# Fitting a nanobody to the ribonuclease VapC3

An aspartate stands out on one helix of the ribonuclease VapC3, placing a negative charge right beside a phenylalanine. A nanobody that covers this site meets charged and oily surface together. All structures and outcomes here are computed, so statements about binding reflect the predicted quality of an interface and have not been tested by experiment.

Target sequence: MPDKAVLDSSILAAMFFKEASSPKALKCAAECDPLTLDLAIVEVGSVAWKQIVFSGESKERALDAFRDCQDFITTACTLIKASDLTEEAFDIAVENKISYYDSLFLAAAQAEEMPLLTLDRRLYEKVKAKKDVRLV

Starting nanobody: EVQLVESGGGLVQPGGSLRLSCAASGFTISSGPMSWVRQAPGKGLEWIGRIYILGLTYYNPSLQSLVTISRDNSKNTLYLQMNSLRAEDTATYYCARVYGRNFEGTYWGQGTTVTVSS

Predicted structure:
Amino acid sequence: MPDKAVLDSSILAAMFFKEASSPKALKCAAECDPLTLDLAIVEVGSVAWKQIVFSGESKERALDAFRDCQDFITTACTLIKASDLTEEAFDIAVENKISYYDSLFLAAAQAEEMPLLTLDRRLYEKVKAKKDVRLV
Amino acid sequence: EVQLVESGGGLVQPGGSLRLSCAASGFTISSGPMSWVRQAPGKGLEWIGRIYILGLTYYNPSLQSLVTISRDNSKNTLYLQMNSLRAEDTATYYCARVYGRNFEGTYWGQGTTVTVSS
């Protein structure tokens, strides 16, 4: 496990919304000094919303998990402003044909000279040859 | 009625270990973050660590090697294991449901006192 790493929203969501990958996400967070984008808060909010709307989770439990995740991001992670990375992310997204949001996390990892940790196998497979991305 | 009741405090010799318990009633401890906080005599509150909904723990870096937070959801009880205690660890220890670093929480216990002395 790297000493410091950027965590994307897939890892952060799995740390607070129970899924099969949660044990790997929790171990990852316990073993590295985490950095992430301020954008991750918004993306995890979308995860919480989907739990309610599409999976029938109670609003109270989904909000509890979301608040927990926000607390972790704002108190335990070093936050990077996504707005500082918009042009670098644009280049990464176009070159690698990946989503702009995934590219913002890659841009953050590149700017900080750290690996990006992800649970997203599709992202990993698309960029592993050129980027320091690690599948958890 | 929401209550948090700490126990397990007392006198311990330097280098010793102690496990504190926090029994919760009126709410489920696994539904939000739970924290341990301490206050040494004449000093302000010092955050020890936090356990999150799915079991991630995050500790004050200065205490990380000395403490372990755990919980038993079936007993609705939070634990603080402390090792290698020193006189400076003498304090009242509280469990709390709090958010952020400025100790804003919904519920606090009454505290249990730990004295580390020869």
């Amino acid at each position: 496990m790297p000493d410091k790493a950027v965590l994307d929203s897939s890892i952060l969501a799995a740390m607070f919304f129970k899924e099969a990958s949660s044990p790997k996400a929790l171990k990852c967070a316990a073993e590295c000094d985490p950095l992430t984008l301020d954008l991750a808060i918004v993306e995890v909010g979308s995860v919480a919303w989907k739990q309610i709307v599409f999976s029938g989770e109670s609003k109270e439990r989904a909000l509890d998990a979301f608040r927990d995740c926000q607390d972790f991001i704002t108190t335990a992670c070093t936050l990077i402003k996504a707005s500082d990375l918009t042009e670098e992310a644009f280049d990464i997204a176009v070159e690698n044909k990946i989503s702009y949001y995934d590219s913002l996390f890659l841009a953050a990892a590149q700017a900080e000279e750290m690996p990006l940790l992800t649970l997203d196998r599709r992202l990993y497979e698309k960029v592993k040859a050129k980027k320091d991305v690690r599948l958890v | 009625e929401v209550q948090l009741v700490e126990s397990g405090g007392g006198l311990v010799q330097p280098g010793g270990s102690l496990r504190l318990s926090c029994a919760a009633s009126g709410f489920t401890i696994s539904s939000g973050p739970m924290s341990w906080v301490r206050q040494a005599p004449g000093k302000g509150l010092e955050w020890i660590g936090r356990i999150y909904i799915l079991g991630l723990t995050y500790y004050n870096p200065s205490l990380q090697s000395l403490v372990t937070i755990s919980r038993d959801n079936s007993k609705n009880t939070l634990y603080l294991q402390m090792n290698s205690l020193r006189a400076e660890d003498t304090a009242t220890y509280y469990c709390a449901r709090v958010y952020g670093r400025n100790f804003e929480g919904t519920y606090w216990g009454q505290g249990t006192t730990v004295t580390v002395s020869s």

Numbering runs sequentially along each chain and follows no antibody scheme. The aspartate is target D71. In the starting model it forms a salt bridge with binder R50 and hydrogen bonds with binder Y52 and the backbone of binder G100. Of the binder's recognition loops, CDR2 supplies most of the contact. Each trial edits the binder and is compared with the baseline, the best design so far.

## 1. Y to N at position 52

Binder Y52, in CDR2, lies against target F16, D68, D71 and F72 while hydrogen bonding to D71. Predicted affinity for the asparagine variant goes down, and the baseline stands. The variant has no reliably modelled placement, so its contacts are unknown. A small amide probably cannot fill the space of an aromatic ring.

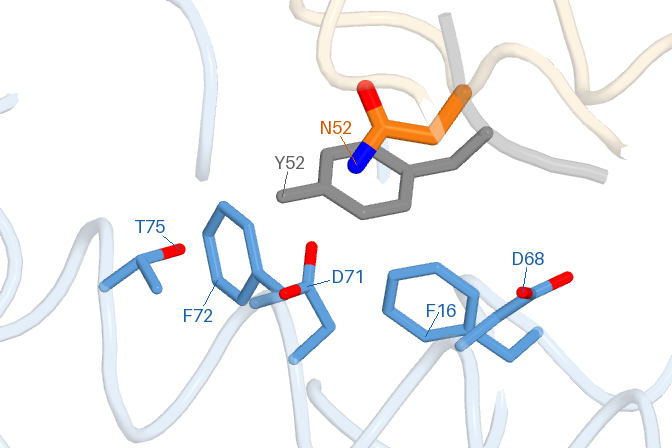
Y to N at position 52, with the old side chain gray, the new one orange, and target F16, D68, D71, F72 and T75 blue. Dashes in these pictures mark polar contacts in a single prediction; some don't hold up in repeat predictions, and the text doesn't count them.

## 2. P to R at position 33

Binder P33, in CDR1, only grazes target D68. The edit leaves the binder's predicted hold on the target far tighter, and R33 enters the baseline.

The arginine forms salt bridges with target D68 and D71 and a hydrogen bond to the backbone of target R67, while its own backbone bonds to D68. A long, positive side chain plausibly suits these aspartates, which sit about a helical turn apart.

The interface also shifts. Binder R50 gains a hydrogen bond to target T75, binder I53 meets target F16, and binder R97 pairs with target D64. In CDR3, Y99 loses its packing against target R67, and G100 and R101 lose their hydrogen bonds to the target.

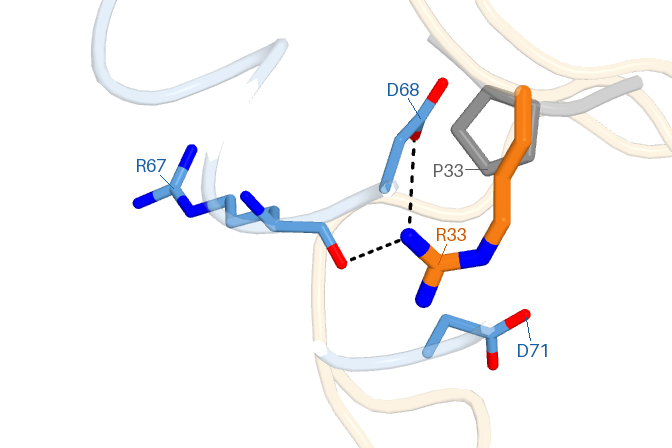
P to R at position 33, with target R67, D68 and D71.

## 3. L to M at position 54

Binder L54, in CDR2, nestles among target M15, F16, F17, K18 and L26. In the model, methionine renders the binder less sticky toward the target, so leucine stays. M54 keeps these neighbors except F17, binder I53 leaves target F16, and binder R33 loses some contact with target D68. A flexible, unbranched chain may seat the loop less well.

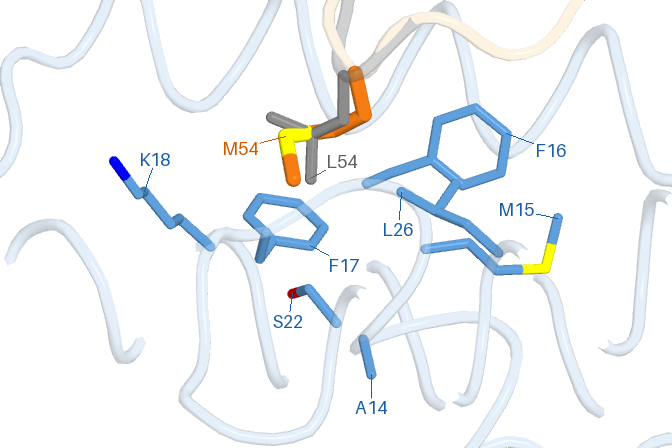
L to M at position 54, with target M15, F16, F17, K18 and L26.

## 4. Y to V at position 58

Binder Y58, in CDR2, rests on target A76. Taken on its own, the edit appears to favor predicted binding, and V58 is carried forward. Valine keeps A76 and also reaches target F72. A compact nonpolar group seems to fit here more closely than the large ring.

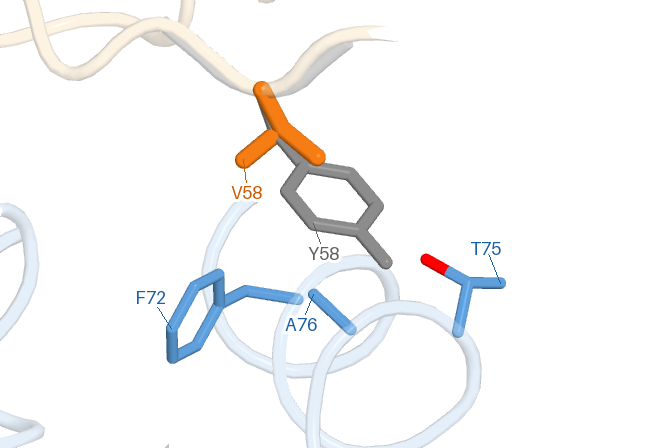
Y to V at position 58, with target F72, T75 and A76.

## 5. S to D at position 30 and M to T at position 34

Neither S30 nor M34, both in the binder's CDR1, touches the target consistently. Predicted affinity for the double variant goes up, and both edits join the baseline. The new residues make no lasting contact either, so contacts do not explain the gain, and neither edit can be credited separately.

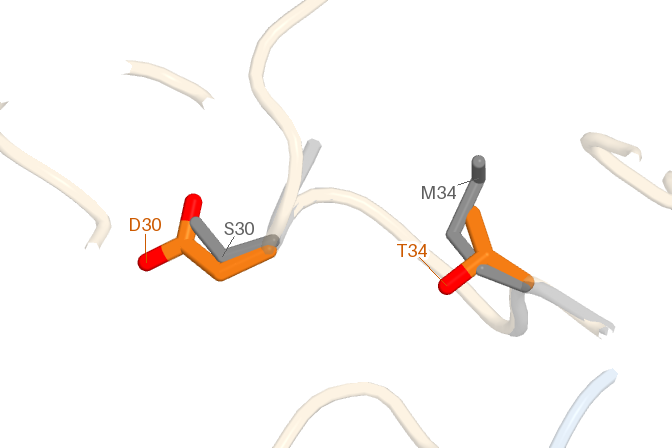
S to D at position 30 and M to T at position 34, with no target residue near enough to draw.

## 6. L to A at position 54

Binder L54 still fills the largely nonpolar patch formed by target M15 through K18 and L26. Alanine leaves the modelled hold far looser than that of the baseline, which is retained. A54 merely brushes target M15 and D68. Binder I53 loses target F16 and A65, and binder R33 loses its backbone bond to D68. A methyl group is probably too small to anchor the loop.

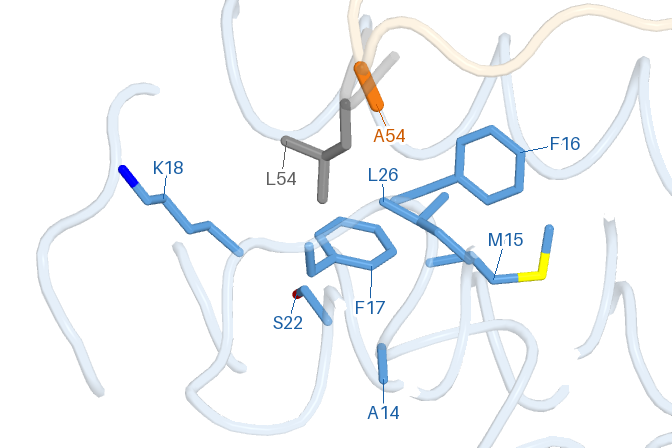
L to A at position 54, with target M15, F16, F17, K18 and L26.

## 7. I to R at position 53 and Y to A at position 99

Binder I53, in CDR2, contacts target F16, D64, A65 and D68, and its backbone hydrogen bonds to D68. Binder Y99, in CDR3, only skims target D64 and R67. Together the edits render the binder far less sticky in the prediction, and neither is kept.

R53 retains A65 and D68 but trades packing against F16 and D64 for a hydrogen bond to the F16 backbone. A99 hardly reaches R67, and binder L54 loses target F17. Charge may be unwelcome beside F16, although this trial cannot divide the loss between the edits.

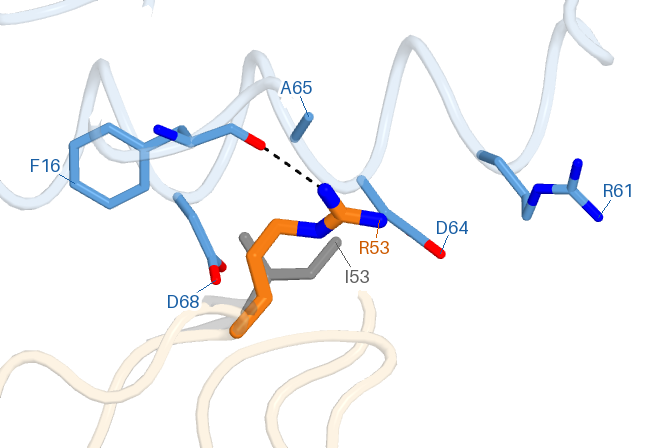
I to R at position 53, with target F16, R61, D64, A65 and D68.

## 8. R to S at position 33

Binder R33 lies against target D68 and D71 and forms salt bridges with both. On its own, the edit appears to disfavor predicted binding strongly, so arginine remains.

Serine hydrogen bonds to D68, but the salt bridges vanish, as do the links from binder R50 to target T75 and from binder I53 and R97 to target D64. Binder Y99 and G100 regain their starting contacts. Since proline and serine both fare much worse, the benefit likely comes from arginine's charge and reach, beyond any effect of removing proline.

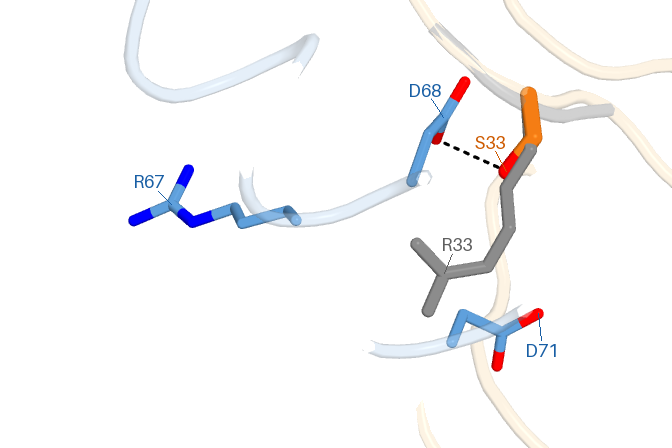
R to S at position 33, with target R67, D68 and D71.

## 9. Y to F at position 52

Binder Y52 offers its ring to target F16, D68, D71 and F72, and its hydroxyl to D71. Predicted affinity for the phenylalanine variant goes down sharply, and tyrosine stays. The ring keeps all its neighbors, and only the hydrogen bond disappears. That bond therefore seems important, perhaps because burying a carboxylate is costly when it loses a polar partner.

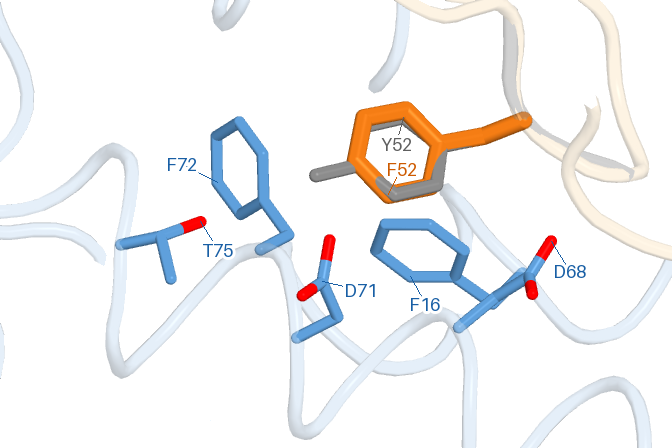
Y to F at position 52, with target F16, D68, D71, F72 and T75.

## 10. I to K at position 53

Binder I53 sits between target F16 and the helix bearing D64, A65 and D68. Lysine leaves the computed hold far looser, and the baseline is unchanged. K53 makes only glancing contact with D68, binder L54 loses target M15 and F17, and binder R33 no longer packs against D68. Despite the nearby aspartates, this position appears to need nonpolar bulk more than positive charge.

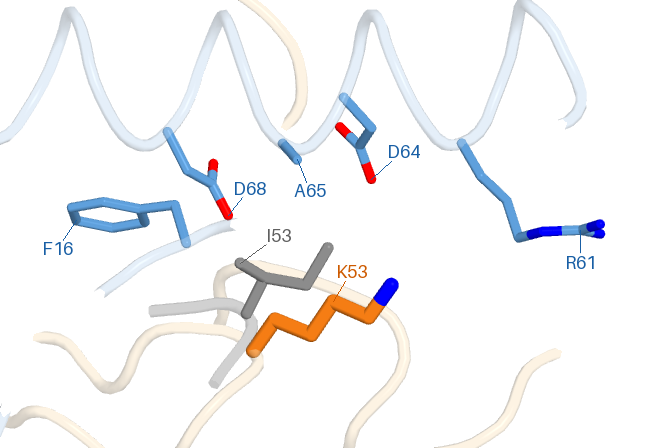
I to K at position 53, with target F16, R61, D64, A65 and D68.

## 11. L to Q at position 56

Binder L56, in CDR2, now lies against target A29, A30 and F72. Glutamine renders the modelled binder far less sticky and is dropped. Q56 keeps F72 and meets target M15 but leaves the alanines, while binder L54 loses target F17. A polar amide is probably a poor match for these hydrocarbon side chains.

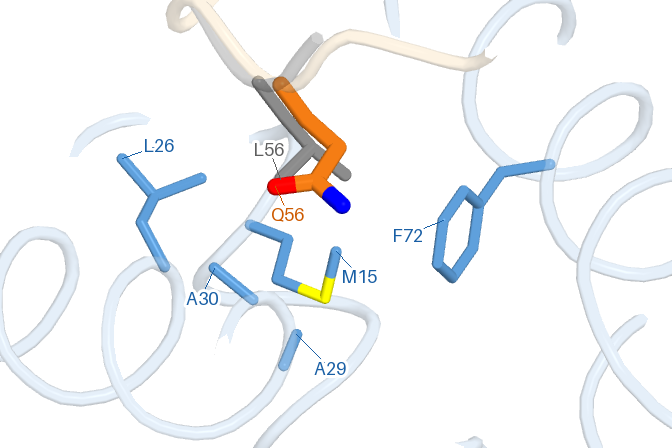
L to Q at position 56, with target M15, L26, A29, A30 and F72.

## 12. Y to R at position 52

Binder Y52 spans target F16, F72, D68 and D71. By itself, the edit appears to disfavor predicted binding heavily, and it is not kept. No dependable bound arrangement emerges. Arginine could in principle pair with an aspartate, but it presumably cannot reproduce the fit of the ring and its hydroxyl.

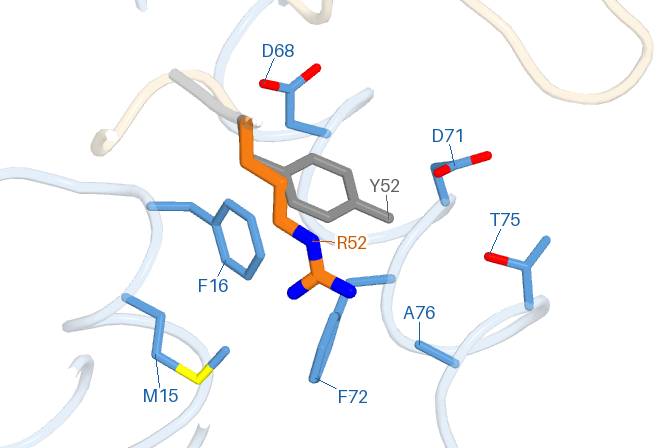
Y to R at position 52, laid onto the earlier design's pose, with target F16, D68, D71 and F72.

## 13. L to W at position 56

Binder L56 occupies the space beside target A29, A30 and F72. Predicted affinity for the tryptophan variant falls steeply, so leucine is retained. The variant's position on the target is too uncertain to read contacts from. The indole may be too large, which together with the glutamine result suggests that both size and polarity matter here.

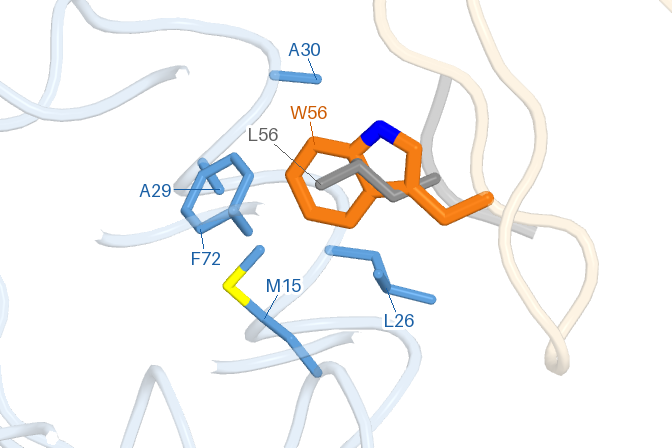
L to W at position 56, with target M15, L26, A29, A30 and F72.

## 14. Y to N at position 52

The edit from trial 1 recurs on the present baseline, where binder Y52 still touches target F16, D68, D71 and F72. It leaves the expected hold far looser and is discarded. Again the variant cannot be placed with confidence. The gains made elsewhere apparently do not compensate for losing tyrosine.

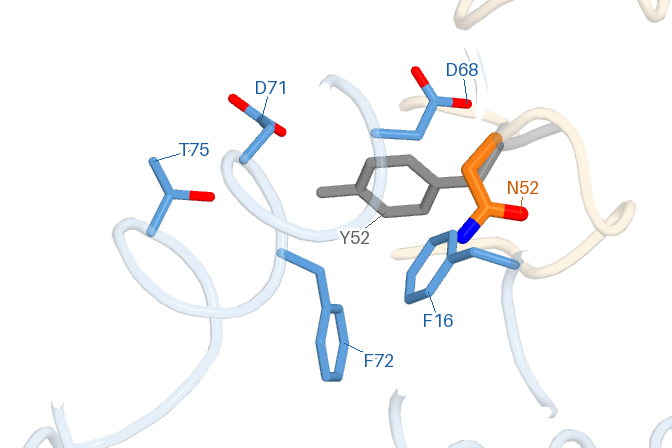
Y to N at position 52, laid onto the earlier design's pose, with target F16, D68, D71, F72 and T75.

## 15. G to V at position 32

Binder G32, in CDR1, scarcely meets target D68. Valine is predicted to render the binder far less sticky, so glycine stays. V32 only grazes target D64, binder R33 loses its packing and backbone bond with D68, and binder I53 loses target F16. Glycine may permit a backbone shape or close approach that a branched side chain prevents.

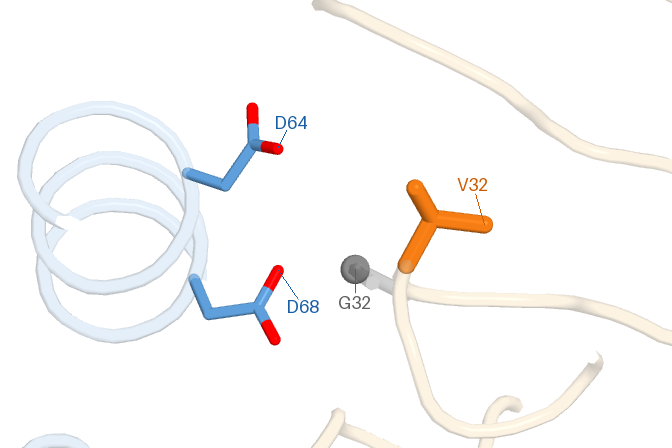
G to V at position 32, with target D64 and D68.

## 16. S to G at position 31

Binder S31, in CDR1, lightly touches target D64. Taken alone, the edit appears neutral for predicted binding, and the baseline keeps serine. G31 brushes target R61 and D64, with no contact changes elsewhere. The serine side chain probably contributes little.

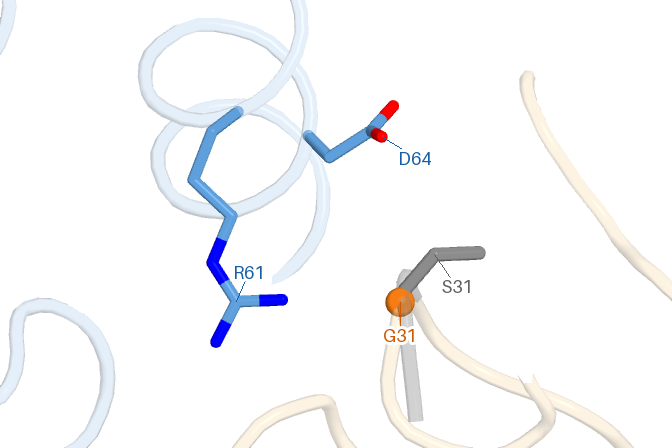
S to G at position 31, with target R61 and D64.

## 17. I to L at position 53

Binder I53 packs against target F16, D64, A65 and D68. Predicted affinity for the leucine variant stays about the same, and isoleucine remains. L53 loses D64 but keeps the rest, including the backbone bond to D68. Binder Y52 gains a hydrogen bond to the backbone of target F72, while binder L54 loses target F17. A nonpolar side chain of the same size seems to serve about equally well.

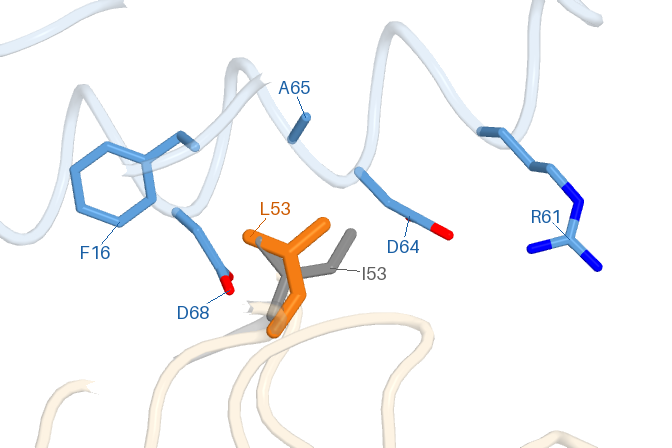
I to L at position 53, with target F16, R61, D64, A65 and D68.

## What VapC3 wants from a binder

The best design overall is the baseline set in trial 5. It carries S to D at position 30, P to R at position 33, M to T at position 34 and Y to V at position 58. Its interface is modelled with confidence, and its predicted binding is far better than that of the starting nanobody.

Final nanobody: EVQLVESGGGLVQPGGSLRLSCAASGFTIDSGRTSWVRQAPGKGLEWIGRIYILGLTVYNPSLQSLVTISRDNSKNTLYLQMNSLRAEDTATYYCARVYGRNFEGTYWGQGTTVTVSS

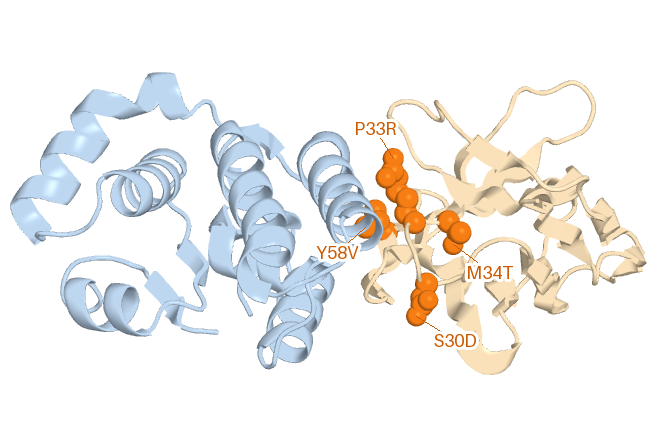
The whole final complex, with the target pale blue, the binder pale orange, and side chains that differ from the start as orange spheres.

The predictions favor arginines facing the target's acidic helix: binder R33 against D68 and D71, supported by binder R50 against D71 and binder R97 against D64, though only R33 is tested by edits. At binder position 52 they favor tyrosine, whose ring meets target F16 and F72 while its hydroxyl bonds to D71.

Along the adjoining stretch of CDR2 they favor branched, nonpolar side chains: isoleucine or leucine at 53, leucine at 54 and 56, and valine at 58. Binder D30 and T34 are favored as a pair, for reasons the contacts do not reveal.

The predictions argue against replacing binder Y52, even with phenylalanine, and against lysine at 53, alanine or methionine at 54, a polar or very bulky residue at 56, and valine in place of G32. Positive charge is favored where it can reach the aspartates without displacing a residue that packs against the target's nonpolar surface.